Engineer: The target is a copper-binding protein: MINTIQAHVIGASRYSMDNGVKGAKVTIMQPSAQDNENQLGNQVSTMSAPYEILDQLHAFAPHMPCPLELDIEFRASGGKATMHVLAARKPSATGGQQQPASNGDKK

The starting antibody Fv, numbered sequentially along each chain, is: VH: QVQLVQSGAEVKKTGSSVKVSCKASGYFSDIYLFHWVRQAPGQALEWMGHFFIFFNQKKYNDKFKGRVTLTVDRSMSTAYMELSSLRSEDTAMYYCKTYAYNGDYWGQGTMVTVSS VL: DIVMTQSPDSLAVSLGERATINCKSSQSLYYPKKKKNLLTWYQQKPGQPPKLLIYWASTRASGVPDRFSGSGSGTDFTLTISSLQAEDVAVYYCQNDLNNTVTFGQGTKVEIK

This is the structural model for those sequences.
Amino acid sequence: MINTIQAHVIGASRYSMDNGVKGAKVTIMQPSAQDNENQLGNQVSTMSAPYEILDQLHAFAPHMPCPLELDIEFRASGGKATMHVLAARKPSATGGQQQPASNGDKK
Amino acid sequence: QVQLVQSGAEVKKTGSSVKVSCKASGYFSDIYLFHWVRQAPGQALEWMGHFFIFFNQKKYNDKFKGRVTLTVDRSMSTAYMELSSLRSEDTAMYYCKTYAYNGDYWGQGTMVTVSS
Amino acid sequence: DIVMTQSPDSLAVSLGERATINCKSSQSLYYPKKKKNLLTWYQQKPGQPPKLLIYWASTRASGVPDRFSGSGSGTDFTLTISSLQAEDVAVYYCQNDLNNTVTFGQGTKVEIK
Repeated sequence: MINTIQAHVIGASRYSMDNGVKGAKVTIMQPSAQDNENQLGNQVSTMSAPYEILDQLHAFAPHMPCPLELDIEFRASGGKATMHVLAARKPSATGGQQQPASNGDKK
Repeated sequence: QVQLVQSGAEVKKTGSSVKVSCKASGYFSDIYLFHWVRQAPGQALEWMGHFFIFFNQKKYNDKFKGRVTLTVDRSMSTAYMELSSLRSEDTAMYYCKTYAYNGDYWGQGTMVTVSS
Repeated sequence: DIVMTQSPDSLAVSLGERATINCKSSQSLYYPKKKKNLLTWYQQKPGQPPKLLIYWASTRASGVPDRFSGSGSGTDFTLTISSLQAEDVAVYYCQNDLNNTVTFGQGTKVEIK
């Protein structure tokens, strides 16, 4: 299942190891939960992504941290679910509602 | 393995509200995504909305906008769907479902009957 | 919203014969980054919640018998039951899940002839 969400992206990094293993990480922030007295400000989370995600993110780098639309895939690994970023783009006008967009992927 | 257990059947009058619970058992991470789907007797499945818990983001089917409220209690691993201003057309089986590792998991359904 | 239209509304098939159900979407369900069509098939028996059969148009879910297969792409999709069994009597629904918007087809009732 692929889900589209809006998140504040702080940055991303990618790696390419000598053994040919490649990947990336996308870092987001979210406001602290209001009912959690042990947290202040924003909390940071990192999600895995394909090595090529930086090609999609380059245009947004001068504006980070910024809101982006992310396509998220759930993965199962070692008996637990994780999230993986498949794609990133400008947010739609309705923040998660499917609206006509410049990329042609419309509802 | 995940099991979803829903609250029991409800009989309601028009104009009132109903709140259906959906408790997840087993190990569940913060990436819970709960969908709500209903089915009127003899009719097709109809998506009502979802709550992506990790991102604190909700989407509603526009047909229900203003009448459906989705909430969660993370400490109880329980999702809630509240439908207000009930009409006879809201008589249906209400399902919760969630995504996990290797497929979908569905609750057993909650029958809600709305009468005048 | 994406409209999902199934045909036929009902289908009567003799035991051991092929059943074919069509589903058409009002827009393409193709997702380029995965090279997959985001089309799901469900089976629902009376008094039960739906059961996942096929996802990504053609991928059989775990525990689903080989006689169930999905095909198609873009806007046109097919569920095939190659040899109908008595336990296959159910209503079948197609579903899109493109961009977090979920819509179902109206369902196709499969009966034994």

Analyst: All structures and binding effects here are computed, not measured.

Engineer: Is VH L33V with F52I predicted to outperform the starting design?

Analyst: Yes, it is. VH V33 gives up target M1 and only grazes N3. VH I52 keeps target N3 and I5 but releases F74 and M83, and the pose shifts. Smaller side chains may let the loops settle better. Both replacements carry into the new parent.

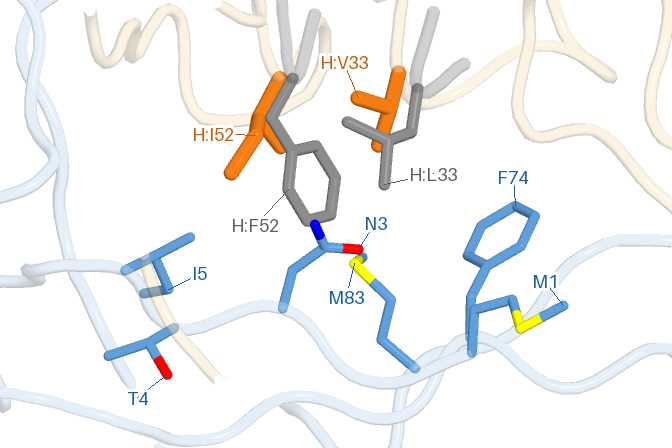
VH F52I and L33V near target M1, N3, I5 and F74, with old side chains gray, new ones orange and target residues blue. Throughout, dashed lines are the polar contacts of just the one model drawn; the description keeps to bonds found in a majority of the models.

Engineer: How would you classify VH D30F, F54S and Y99S with VL L38F?

Analyst: Affinity-reducing, by prediction. VH S54 keeps its backbone hydrogen bond to target Q30 but loses S45 and M83, while VH S99 nearly leaves M1. New packing from VH F30 and VL F38 apparently cannot replace the lost rings.

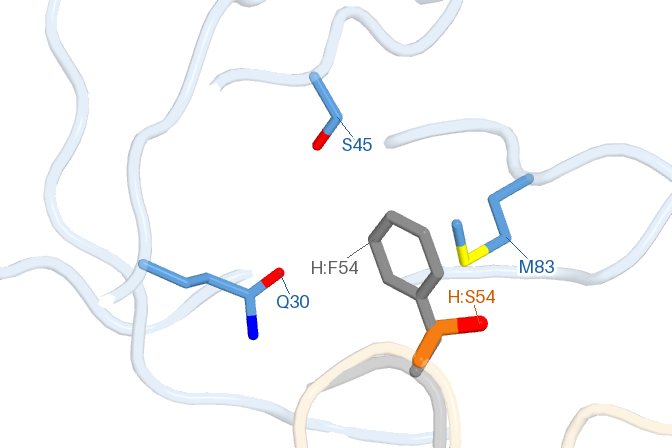
VH F54S with target Q30, S45 and M83.

Engineer: Rank VH Y32H with F55L against the parent.

Analyst: The parent is predicted to bind more strongly. VH H32 adds target A81, but VH L55 reaches only I5, where phenylalanine also covered I28, M47, I72 and M83. Leucine is probably too small for that hydrophobic patch.

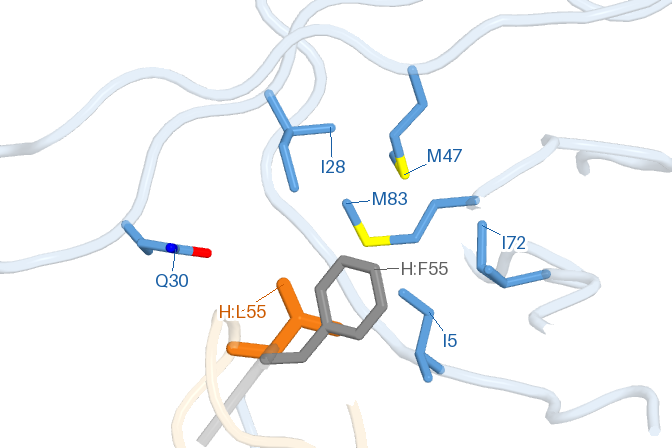
VH F55L with target I5, I28, M47, I72 and M83.

Engineer: Does VH V33I with VL L38Q help, hurt or do neither?

Analyst: It is neutral in the prediction. VH I33 reaches target F74, while polar VL Q38 mostly lets go of I2. Gains and losses may cancel, and the parent stays.

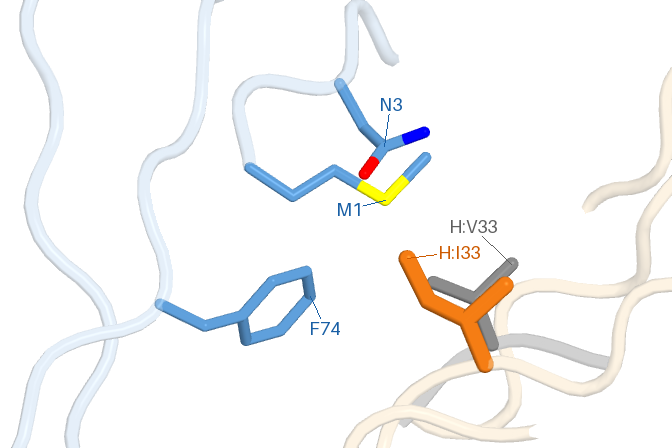
VH V33I with target M1, N3 and F74.

Engineer: Up, down or flat after VH Y32P, F54Y and Y101R with VL Y31W?

Analyst: Predicted binding is far down. No reliable pose emerges, so the cause is unclear. All four original rings touched the target, including VL Y31 against I2, D71 and L86.

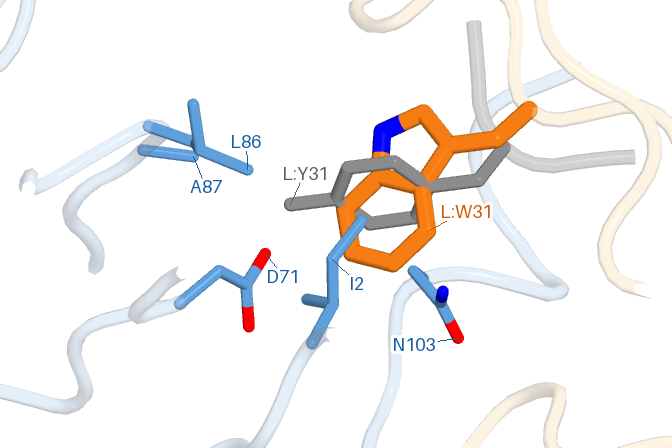
VL Y31W with target I2, D71 and L86.

Engineer: Is VH V33H and F55S with VL K34F and N100R expected to beat the parent?

Analyst: No, it is predicted to underperform badly, and its placement is uncertain. It removes the VH F55 ring and the salt bridge from VL K34 to target E73, both plausible causes.

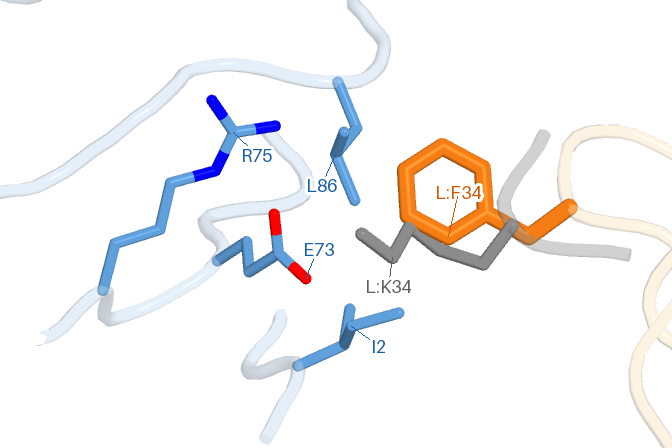
VL K34F, laid onto the parent's pose, with target E73, R75 and L86.

Engineer: Which class does VH K58N with VL Y31F fall into?

Analyst: Neutral for predicted affinity. VH position 58 only brushes target Q97 to Q99 either way. VL F31 loses the hydrogen bond to target D71 but still rests on I2, D71 and L86, suggesting that the ring matters more than its hydroxyl.

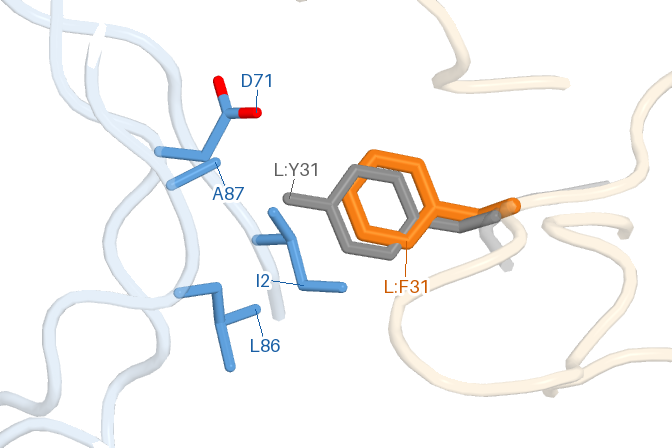
VL Y31F with target I2, D71 and L86.

Engineer: Which ranks higher, VH I31K or the parent?

Analyst: The mutant, with far stronger predicted binding. The parent's isoleucine has no stable contact, whereas lysine lies against target F74, A81 and M83. Its long hydrocarbon stem probably covers them while its charged tip stays in water. VH V33 and Y101 also gain target F74, as VH Y32 leaves it. This becomes the parent.

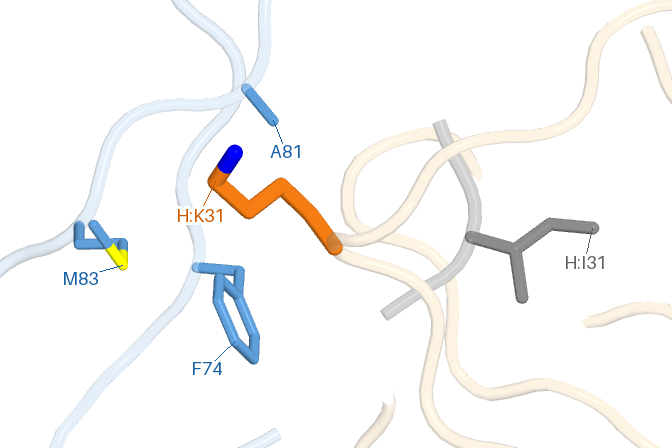
VH I31K, with the old binder laid onto the new pose, beside target F74, A81 and M83.

Engineer: How do you rate VH I52L, F54I and Y101W with VL Y31M?

Analyst: It hurts predicted binding greatly. VH L52 loses target I5 and F74, VH W101 loses F74 and R75, and VL M31 keeps only I2. VH I54 preserves its contacts, so the thinner packing elsewhere is more suspect.

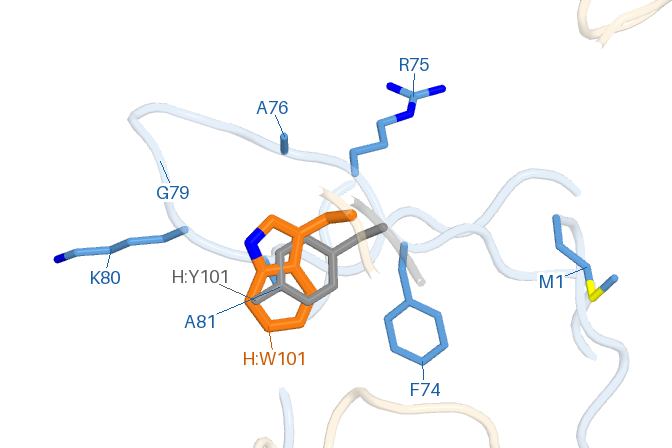
VH Y101W with target F74, R75, A76, K80 and A81.

Engineer: Which way does binding go with VH Y32M and Y101L plus VL K33Y and Y55L?

Analyst: Up, as modelled. VL Y33 extends from target L86 to Q56 and A87, offering a broad ring. Yet VH L101 gives up nearly all the tyrosine's packing, VH M32 has no lasting contact, and VL L55 only skims target M1. No single replacement can take the credit, and all four join the parent.

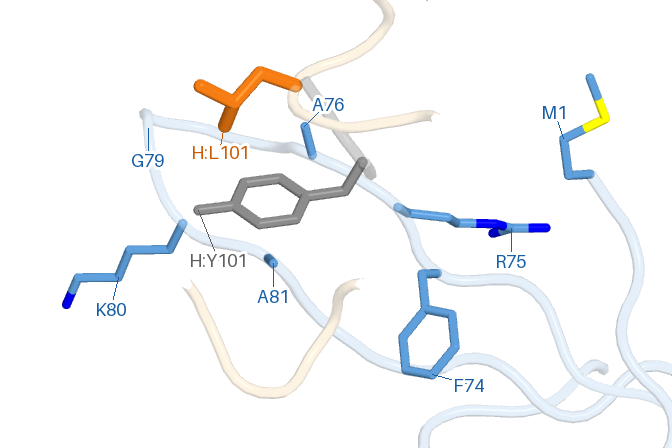
VH Y101L with target F74, R75, A76, K80 and A81.

Engineer: Does VH K59R outperform the parent in the predictions?

Analyst: No, it is on par. Both positively charged side chains merely graze the loop around target G96 and Q97, so little changes.

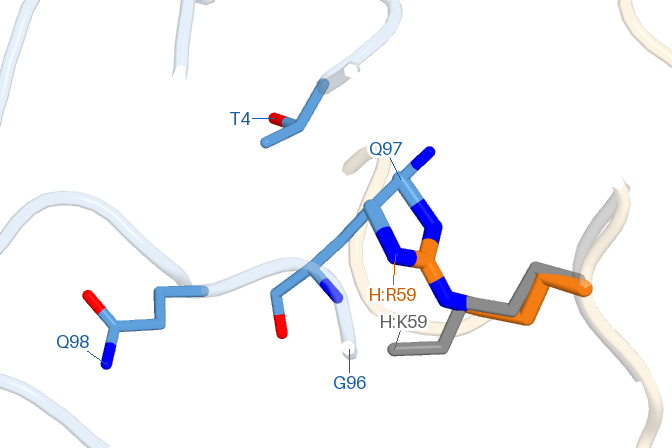
VH K59R with target T4, G96, Q97 and Q98.

Engineer: Classify VH S29R, Q57E and K59L with VL K34P.

Analyst: Strongly affinity-reducing, as computed. VH E57 loses the hydrogen bond to the target Q6 backbone, perhaps because glutamate lacks glutamine's amide donor. VL P34 cannot form the salt bridge to target E73. The other two positions had little contact to lose.

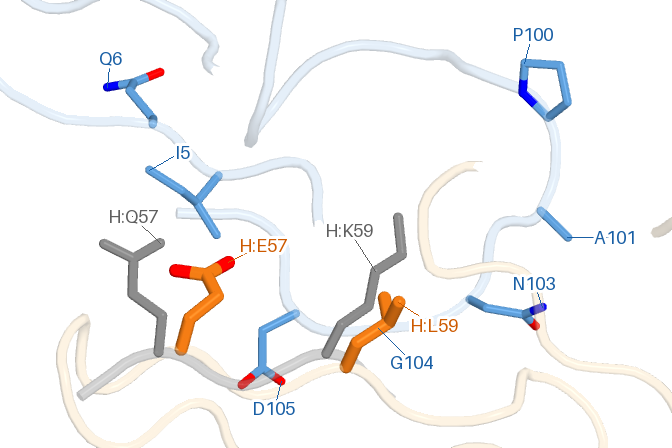
VH Q57E and K59L with target I5, Q6 and P100.

Engineer: How does VH F54R with F55N rank?

Analyst: The parent is predicted to bind far more strongly. VH R54 gains a hydrogen bond to target S45, and VH N55 one to the Q6 backbone, but position 55 abandons I28, Q30, I72 and M83. Polar bonds seem a poor trade for that buried ring.

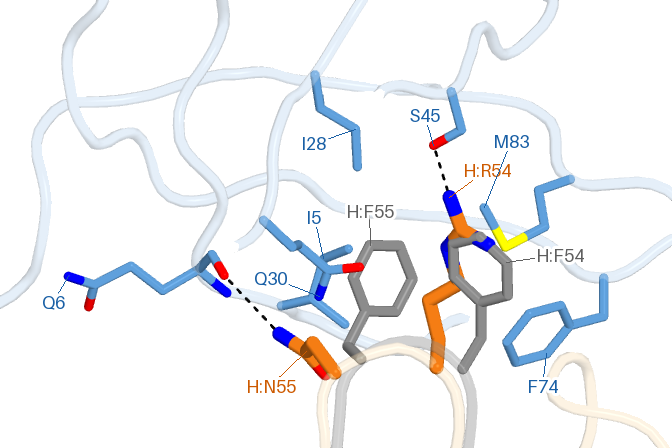
VH F55N and F54R with target Q6, I28, S45 and M83.

Engineer: Helps, hurts or neutral for VH I52F?

Analyst: It hurts predicted binding. The restored ring adds target I72 and M83, but the pose shifts and VH F55 loses Q30 and I72. The two rings may compete for room, so extra contact at one position need not improve the whole.

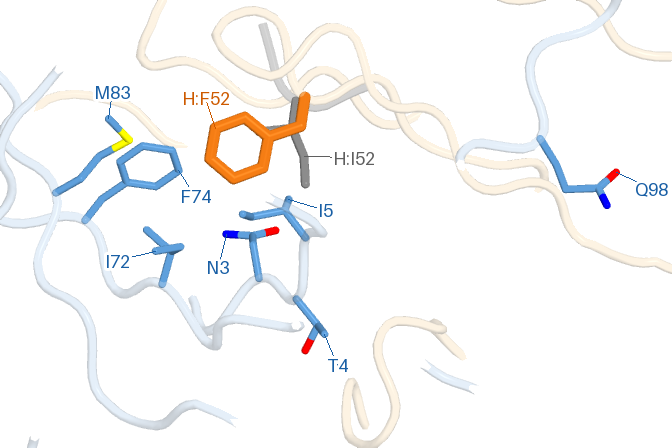
VH I52F with target N3, I5, I72, F74 and M83.

Engineer: Up, down or flat for VH K31Y, V33L and F55I with VL D97E?

Analyst: Sharply down in the prediction. VH Y31 keeps lysine's partners, while VH L33 and VL E97 add packing. However, VH I55 loses target I28, I72 and M83, again suggesting that a smaller side chain cannot fill this patch.

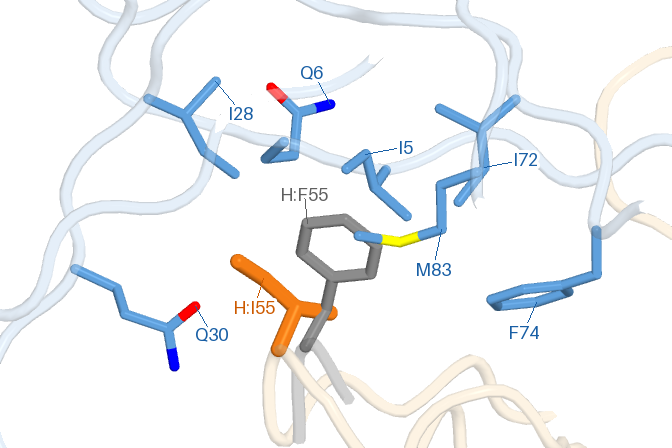
VH F55I with target I5, I28, I72 and M83.

Engineer: Would VH S29D, K31L and F54K with VL Y31D be expected to outperform the parent?

Analyst: No, its predicted binding is far weaker. VH L31 loses target F74, and VH K54 loses S45 and M83. VL D31 trades ring packing for a negative charge beside target D71, probably a repulsive pairing. The salt bridge from VL K34 also disappears.

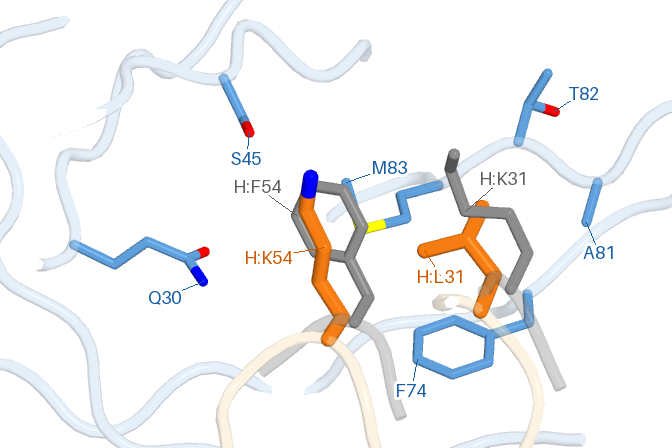
VH K31L and F54K with target S45, F74, A81 and M83.

Engineer: Which design is best overall?

Analyst: The current parent, carrying VH I31K, Y32M, L33V, F52I and Y101L with VL K33Y and Y55L. It is predicted to bind far better than the start, with a confidently modelled interface.

Its sequence is: VH: QVQLVQSGAEVKKTGSSVKVSCKASGYFSDKMVFHWVRQAPGQALEWMGHFIIFFNQKKYNDKFKGRVTLTVDRSMSTAYMELSSLRSEDTAMYYCKTYALNGDYWGQGTMVTVSS VL: DIVMTQSPDSLAVSLGERATINCKSSQSLYYPYKKKNLLTWYQQKPGQPPKLLILWASTRASGVPDRFSGSGSGTDFTLTISSLQAEDVAVYYCQNDLNNTVTFGQGTKVEIK

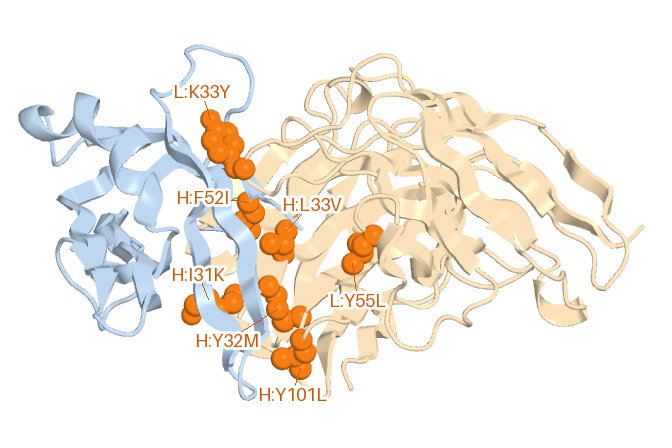
The final complex, with the target pale blue, the binder pale orange and side chains that differ from the start as orange spheres.

Engineer: What does this target want from a binder?

Analyst: The predictions favor covering its hydrophobic strand surface. That means phenylalanine at VH 55 against target I5, I28, I72 and M83, another at VH 54, compact isoleucine at VH 52, and lysine at VH 31 across target F74, A81 and M83. They also favor a ring at VL 31 over target I2 and L86, and possibly tyrosine at VL 33. VH Q57 bonding to the target Q6 backbone and VL K34 pairing with target E73 look worth keeping.

They disfavor smaller or polar side chains at VH 55, a ring at VH 52 and negative charge beside target D71. Only the preferences at VH 31 and 52 rest on single replacements; the others are inferred from combined mutants.